# Minibinder variants against intraflagellar transport protein 122 homolog

The target is intraflagellar transport protein 122 homolog, or possibly one domain of it.

Target sequence: MRAVLTWRDKAEQCIYDLAFKPDGTQLILAAGNRLLVYDTSDGTLLQPLKGHKDTVYCVAYAKDGKRFASGSADKSVIIWTSKLEGILKYTHNDSIQCVSYNPVTHQLASCSSNDFGLWPPEQKSVSKHKSSSKITCCR

Starting binder: QSRRELIRELARLFRLVDPAAVTIAEVLARVPLPQSLEIIRFEVLIGKYERRARAEKDPRRRRTYRRIAAVSRRLLALARSQ

Structure prediction before any mutation:
């Protein structure tokens, strides 16, 4: 039994993904319909992040440490700042399976089973692209 | 095998099939985590990469995902023995 699961009166949550802030100070867990942010030095929960309406499947932190993204069964991607504020939400055609940041350009890619989005570095808009084959995992 | 050696192997495997995840191994090598977070981390990695292996059609990538999960299991065992 993990400490994350017991803080909800032993209610079990599926934790599908994790990401570290690049400086190593924070761990982010994709747990149930929320993100849980932990202080890595002592293991304490800093805060839960609300915004998704269904299971969070994926989370990724940009290598520059400024932003991270989450993807959910609710078909949305949320972009978060390092201050843990959600700044943008975009909805794909299906459940989000994966999000990933390019380590050089800081461009975010987000994908569902049948489309994917490429986000410019400023992450104020997204270019959506259909796939001719099913997407089972975001590279 | 030591924790350091297992983390190096994990990083090598990530470079093959999930380069975005290499940061996870780099943080682990550099930043100590409390036992509770280390256990959670490896349980999450095991689940994630077993799911990816089940969905993966390419046998080489599937084997690599299974190896990531296996290395993570060994790291979990070390974390629990502290």
């Amino acid at each position: 039994m993990r400490a994350v699961l017991t803080w909800r009166d032993k209610a079990e949550q599926c934790i599908y993904d994790l990401a570290f802030k690049p400086d190593g100070t924070q761990l982010i867990l994709a747990a149930g319909n929320r993100l849980l942010v932990y202080d890595t030095s002592d293991g304490t929960l800093l805060q839960p992040l609300k915004g998704h309406k269904d299971t969070v499947y994926c989370v990724a932190y940009a290598k520059d440490g400024k932003r991270f993204a989450s993807g959910s069964a609710d078909k949305s991607v949320i972009i978060w700042t390092s201050k843990l504020e959600g700044i943008l939400k975009y909805t794909h055609n299906d459940s989000i399976q994966c999000v990933s940041y390019n380590p050089v350009t800081h461009q975010l890619a987000s994908c569902s089973s049948n489309d994917f989005g490429l986000w410019p570095p400023e992450q104020k808009s997204v270019s959506k692209h259909k796939s001719s084959s099913k997407i089972t995992c975001c590279r | 095998q030591s924790r350091r050696e297992l983390i190096r192997e994990l990083a090598r495997l990530f470079r093959l099939v999930d380069p975005a995840a290499v940061t996870i191994a780099e943080v682990l090598a550099r930043v100590p985590l409390p036992q509770s977070l280390e256990i959670i981390r490896f349980e999450v990695l095991i689940g994630k990469y077993e799911r990816r292996a089940r969905a993966e059609k390419d046998p080489r990538r599937r084997r690599t995902y299974r190896r990531i999960a296996a290395v993570s299991r060994r790291l979990l065992a070390l974390a629990r023995s502290q």

All structures and binding outcomes here are computed predictions, not measurements.

## 1. What does p.Ser36Arg + p.Arg60Phe do?

This variant is a predicted gain and becomes the working design. Ser36, in binder helix 3, has no lasting contact with the target, whereas the longer arginine hydrogen-bonds to the backbone of target Gly43. Position 60, in helix 4, stays off the interface. The new bond is a plausible cause, but neither replacement is tested alone.

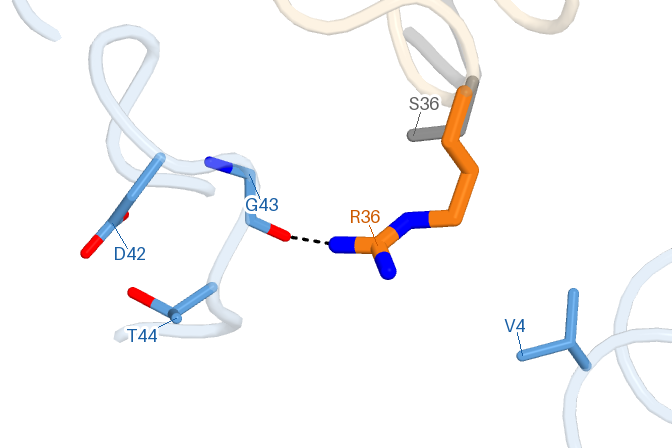
The p.Ser36Arg site with target Val4, Asp42, Gly43 and Thr44; close-ups show the old side chain in gray, the new in orange and target residues in blue. Here and below, any dashes link polar atoms that lie close in one sampled model; a bond that most other predictions lack is treated as absent in the text.

## 2. Does p.Ser81Ala make a difference?

It is predicted to be neutral, so the working design stays. Neither serine nor alanine engages the target from this end of binder helix 4, which probably makes the hydroxyl dispensable.

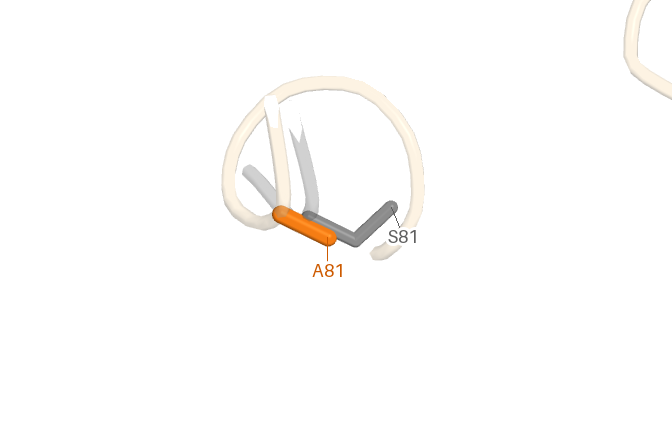
The p.Ser81Ala site, with no target residue near enough to draw.

## 3. How does p.Ala20Pro + p.Thr23Ile fare?

The pair is a large predicted loss and is dropped. In binder helix 2, proline grazes target Ser100 and Tyr101 just as alanine does. Thr23 lightly touches target Phe20 and Pro22, while isoleucine rests against Pro22 alone. These small shifts do not explain the loss, though proline's rigid backbone might disturb the helix.

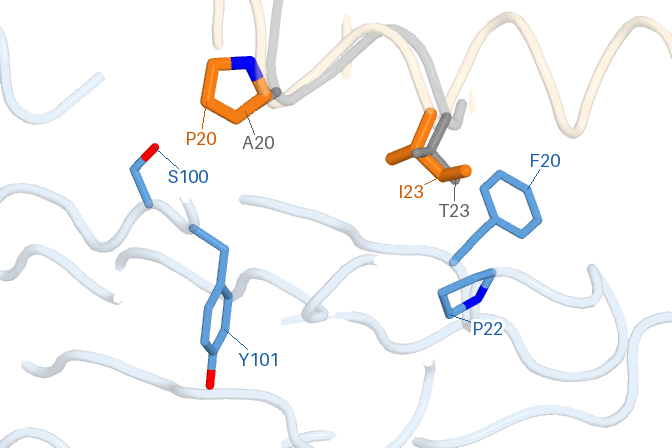
The p.Ala20Pro + p.Thr23Ile sites with target Phe20, Pro22, Ser100 and Tyr101.

## 4. What about p.Thr23Ile + p.Ser81Ala?

This combination is expected to hurt and is not kept. Binder position 23 gives up its faint contacts with target Phe20 and Pro22, and position 81 still has none. Since p.Ser81Ala is neutral alone, suspicion falls on the isoleucine.

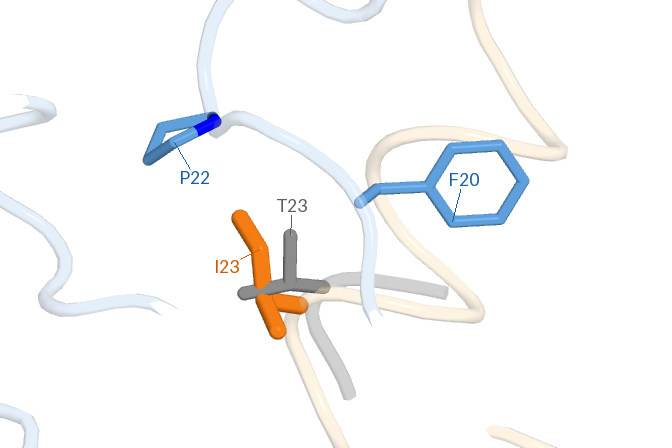
The p.Thr23Ile site with target Phe20 and Pro22.

## 5. What follows from p.Ile24Val + p.Pro34Tyr?

The variant is far inferior by the score and is discarded. In the working design, Ile24 of helix 2 lies against target Leu18 and Phe20, and loop residue Pro34 against target Ser41 and Asp42. The variant cannot be placed reliably, so its contacts are unknown. Valine may underfill the hydrophobic patch, or tyrosine may reshape the loop.

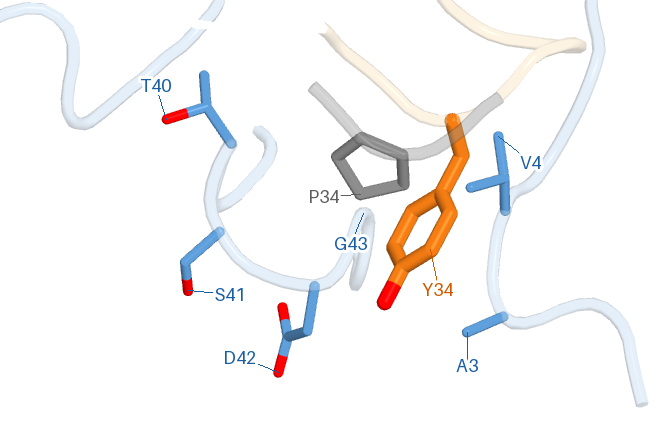
The p.Pro34Tyr site with target Ala3, Val4, Thr40, Ser41, Asp42 and Gly43.

## 6. How does p.Leu37Ser + p.Arg41Phe compare?

These helix 3 replacements are predicted to be deleterious and are set aside. Binder Leu37 covers target Leu27, Tyr38 and Gly43, but little serine only brushes Gly43. Phenylalanine keeps arginine's contacts with target Leu18 and Phe20 and adds Leu27.

Elsewhere, binder Leu28 meets target Phe20, while binder Ile24 loses Leu18 and Phe20, and binder Ile40 loses target Leu29. A cavity beside a bulky ring may be shifting the hydrophobic surfaces out of register.

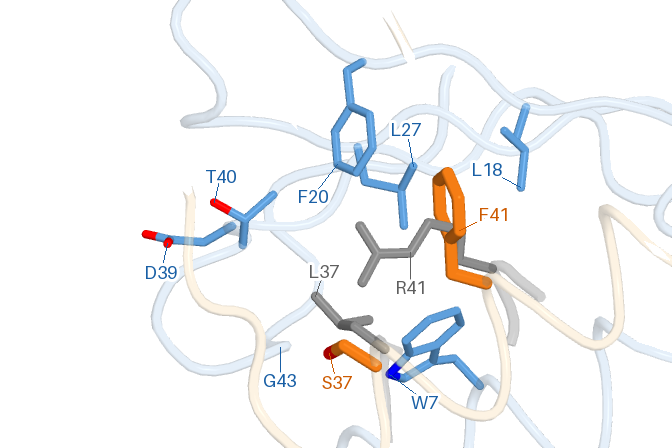
The p.Leu37Ser + p.Arg41Phe sites with target Trp7, Leu18, Phe20, Leu27, Asp39, Thr40 and Gly43.

## 7. What is the effect of p.Glu43Asp + p.Lys48Gln?

The result is a large predicted loss, and the working design stands. In binder helix 3, Glu43 has no persistent partner, while Lys48 lies against target Asp17 and forms a salt bridge with it. The variant's position on the target is uncertain. Uncharged glutamine cannot make that bridge, a likely explanation that this pair cannot prove.

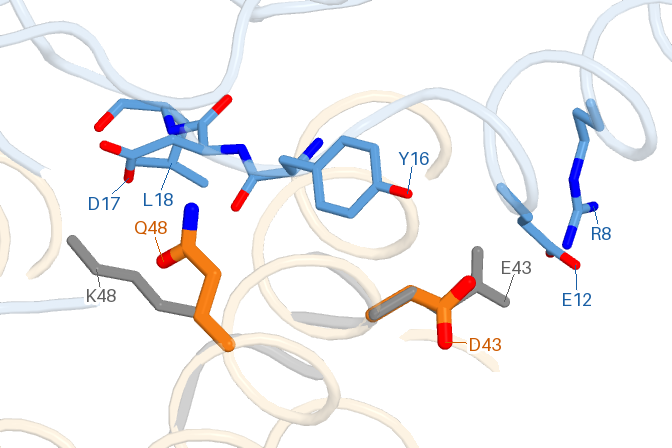
The p.Glu43Asp + p.Lys48Gln variant laid onto the working design's pose, with target Arg8, Glu12, Tyr16, Asp17 and Leu18.

## 8. What does p.Thr23Ile do alone?

It is expected to hurt and is left behind. Threonine skims target Phe20 and Pro22, and isoleucine skims only Pro22. All three variants carrying it fall behind, so this edge of binder helix 2 may prefer a smaller, polar side chain, although such faint contacts explain little.

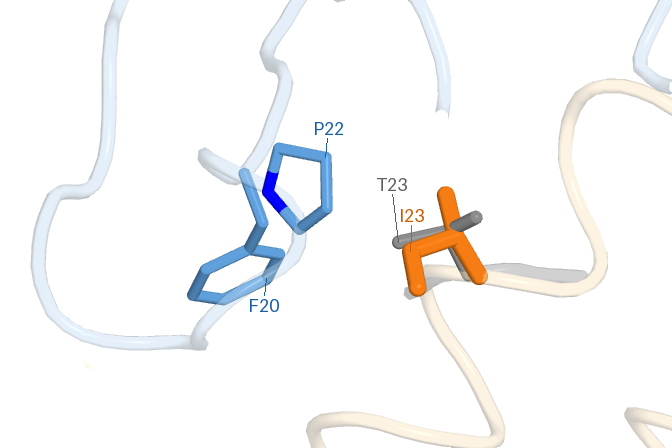
The p.Thr23Ile replacement beside target Phe20 and Pro22.

## 9. Where does p.Pro34Thr + p.Arg36Tyr lead?

This variant is inferior by the score and is not adopted. Proline's snug contact with target Ser41 and Asp42 gives way to threonine's light touch on Asp42 and Gly43. Tyrosine loses arginine's hydrogen bond to the target Gly43 backbone and merely grazes target Trp7. Either change could loosen the binder's hold on this target loop.

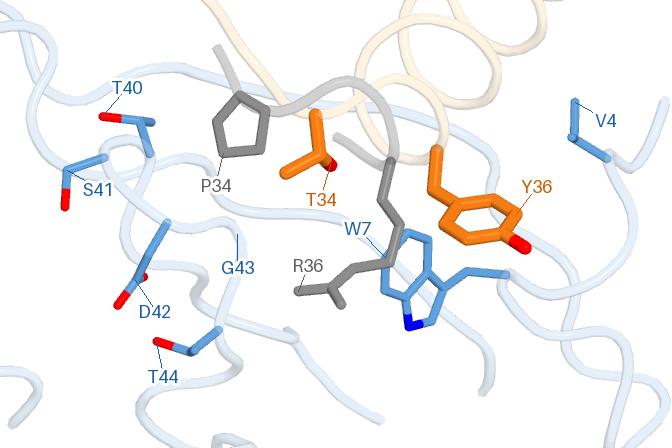
The p.Pro34Thr + p.Arg36Tyr sites with target Val4, Trp7, Thr40, Ser41, Asp42, Gly43 and Thr44.

## 10. How does p.Pro34Phe + p.Arg80Ile turn out?

The pair is predicted to be strongly deleterious and is dropped. Binder Pro34 normally meets target Ser41 and Asp42, whereas Arg80 in helix 4 is off the interface. No dependable binding arrangement emerges. Every variant lacking Pro34 does worse, suggesting that its compact ring shapes the binder loop, though each also carries a second replacement.

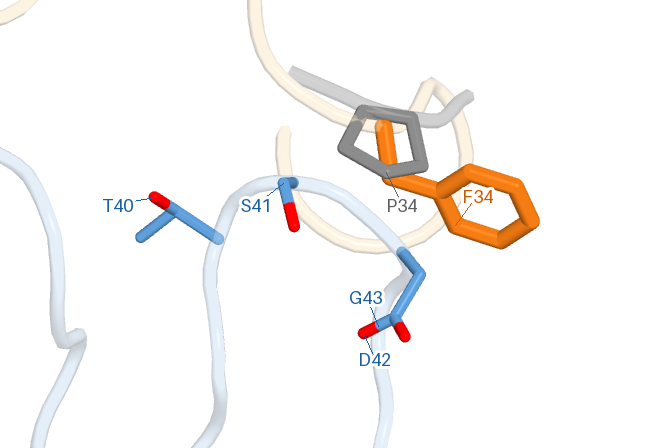
The p.Pro34Phe site with target Thr40, Ser41, Asp42 and Gly43.

## 11. What happens with p.Val44Asn?

Asparagine is expected to hurt greatly, so valine stays. From binder helix 3, Val44 nestles against target Ile15, Asp17 and Leu18, while the variant has no trustworthy placement. A polar amide probably pays to shed water in this largely hydrophobic spot, and asparagine is also a poor helix former.

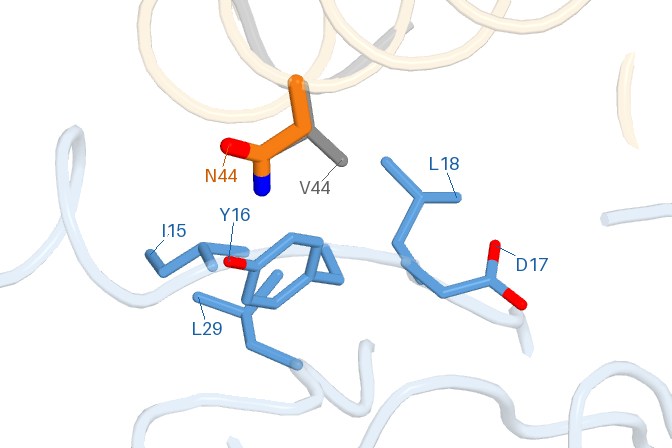
The p.Val44Asn variant laid onto the working design's pose, with target Ile15, Tyr16, Asp17, Leu18 and Leu29.

## 12. What does p.Arg41Thr do?

This replacement is a large predicted gain and joins the working design. Both side chains reach from binder helix 3 to target Leu18 and Phe20, so the partners alone do not explain it. Compact, uncharged threonine may cover them without burying a charge or crowding its neighbors. That would also fit the earlier loss with bulky phenylalanine, although that variant changes Leu37 too.

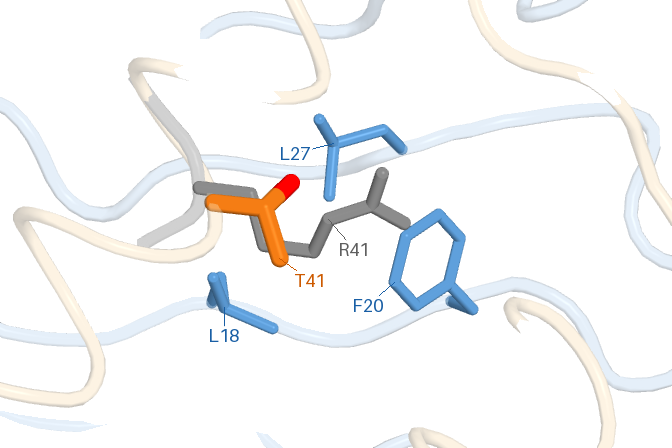
The p.Arg41Thr site with target Leu18, Phe20 and Leu27.

## 13. Does p.Ala20Phe + p.Arg54Met matter?

The pair is predicted to be neutral and is not carried forward. In binder helix 2, alanine's slight contact with target Ser100 and Tyr101 grows into phenylalanine's fuller contact with both, plus Asn102 and Pro103. In helix 3, methionine loses arginine's faint touch on target Met1 and Arg2. Binder Glu26 also gains a salt bridge with target Lys63. Extra contacts need not improve a prediction.

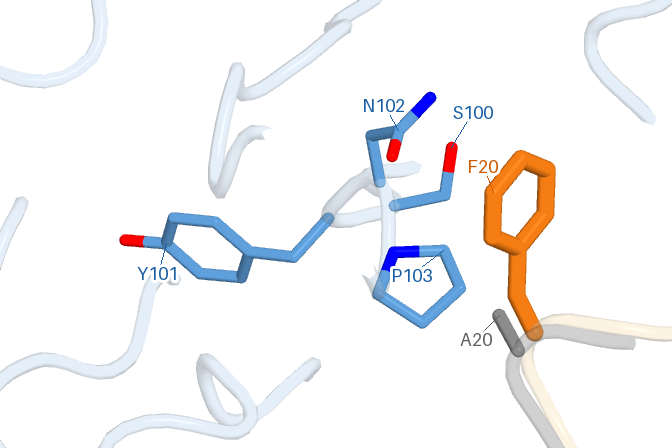
The p.Ala20Phe site with target Ser100, Tyr101, Asn102 and Pro103.

## 14. What comes of p.Arg51Tyr + p.Arg52Leu?

The variant is about level by the score, leaving the working design unchanged. In binder helix 3, Arg51 contacts target Met1, Arg2 and Tyr16 and hydrogen-bonds to the Tyr16 backbone. Tyrosine retains only Met1. Leucine sits more firmly than Arg52 against target Cys137, and the bridge from binder Glu26 to target Lys63 appears again. Gains and losses may cancel.

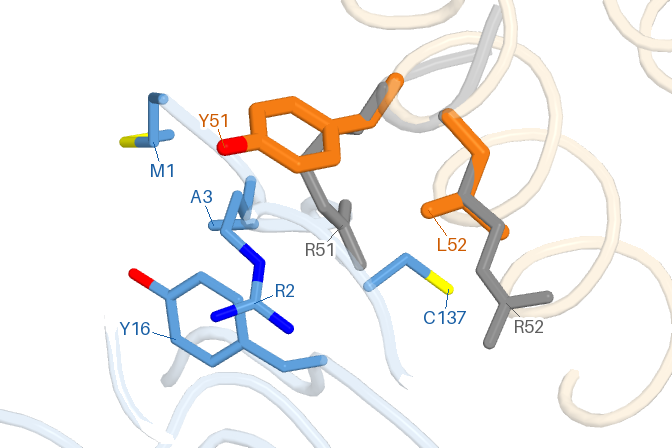
The p.Arg51Tyr + p.Arg52Leu sites with target Met1, Arg2, Ala3, Tyr16 and Cys137.

## 15. How does p.Leu37Gln fare?

No predicted gain or loss results, and leucine is retained. Glutamine keeps leucine's contact with target Leu27, loses Tyr38 and Gly43, and hydrogen-bonds to the target Asp39 backbone. Binder Pro34 also loses target Ser41. Unlike serine, glutamine may be long enough to fill the site, with its bond offsetting the lost packing.

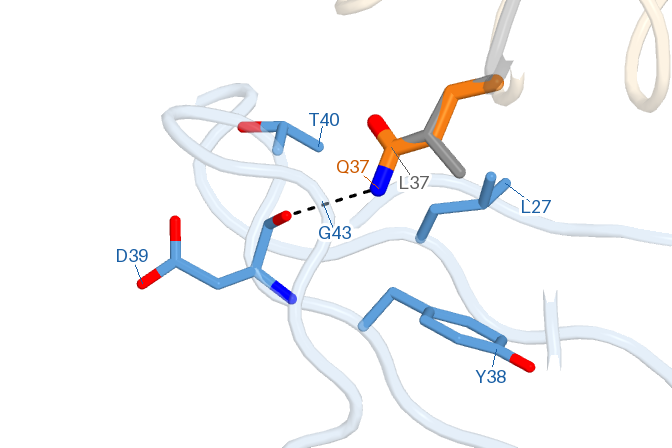
The p.Leu37Gln site with target Leu27, Tyr38, Asp39, Thr40 and Gly43.

## 16. What does p.Glu43Asp do alone?

It is predicted to be neutral and is not kept. Binder Glu43 brushes target Thr6 and Trp7, whereas the shorter aspartate meets target Arg2 in a salt bridge that brings no evident benefit. This points to p.Lys48Gln as the trouble in variant 7, although the working design has changed since then.

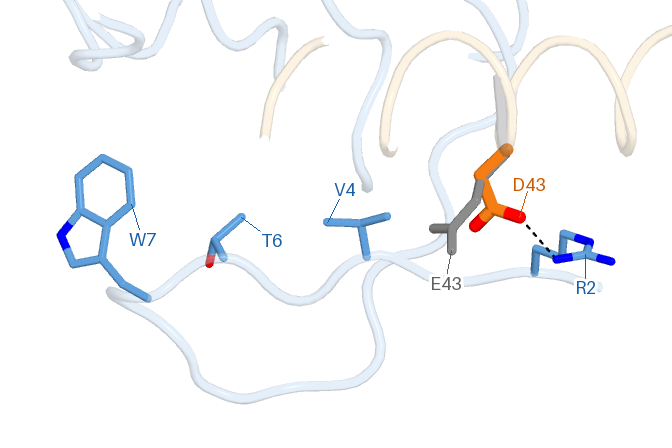
The p.Glu43Asp site with target Arg2, Val4, Thr6 and Trp7.

## What does this target want from a binder?

The best design carries p.Ser36Arg + p.Arg41Thr + p.Arg60Phe. It is far superior to the start by the score, and its interface is predicted with confidence.

Final binder: QSRRELIRELARLFRLVDPAAVTIAEVLARVPLPQRLEIITFEVLIGKYERRARAEKDPFRRRTYRRIAAVSRRLLALARSQ

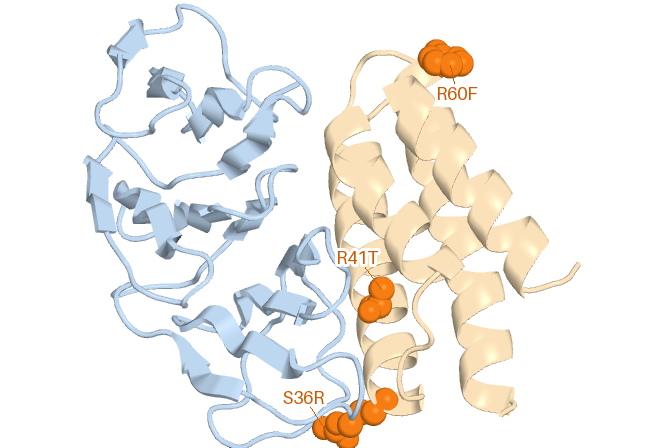
The final complex, with the target pale blue, the binder pale orange and side chains that differ from the start as orange spheres.

The predictions favor close-fitting, uncharged side chains over the target's strands. Binder Ile24, Val27, Leu33 and Thr41 gather around target Phe20, with Ile24 and Thr41 also covering Leu18. Binder Ile40 meets target Trp7 and Leu29. The clearest preferences are compact threonine over arginine at binder position 41, and valine over polar asparagine at 44. Position 37, facing target Leu27, accepts leucine or glutamine.

Around this core, the predictions favor keeping binder Pro34 against target residues 40–43 and a positive Lys48 opposite target Asp17, though both lessons come from paired replacements. Binder Arg30 and Arg51 hydrogen-bond to the target backbone, but Arg51 appears replaceable. Arg36 arrives with a predicted gain, yet its hydrogen bond is not among the final contacts. Binder Arg61 lies near target Arg139, a possible repulsion left untested.

The predictions argue against isoleucine at binder position 23 and, less certainly, proline at 20, aromatic rings at 34 and serine at 37 combined with phenylalanine at 41. Extra contacts at the rim bring no clear predicted benefit.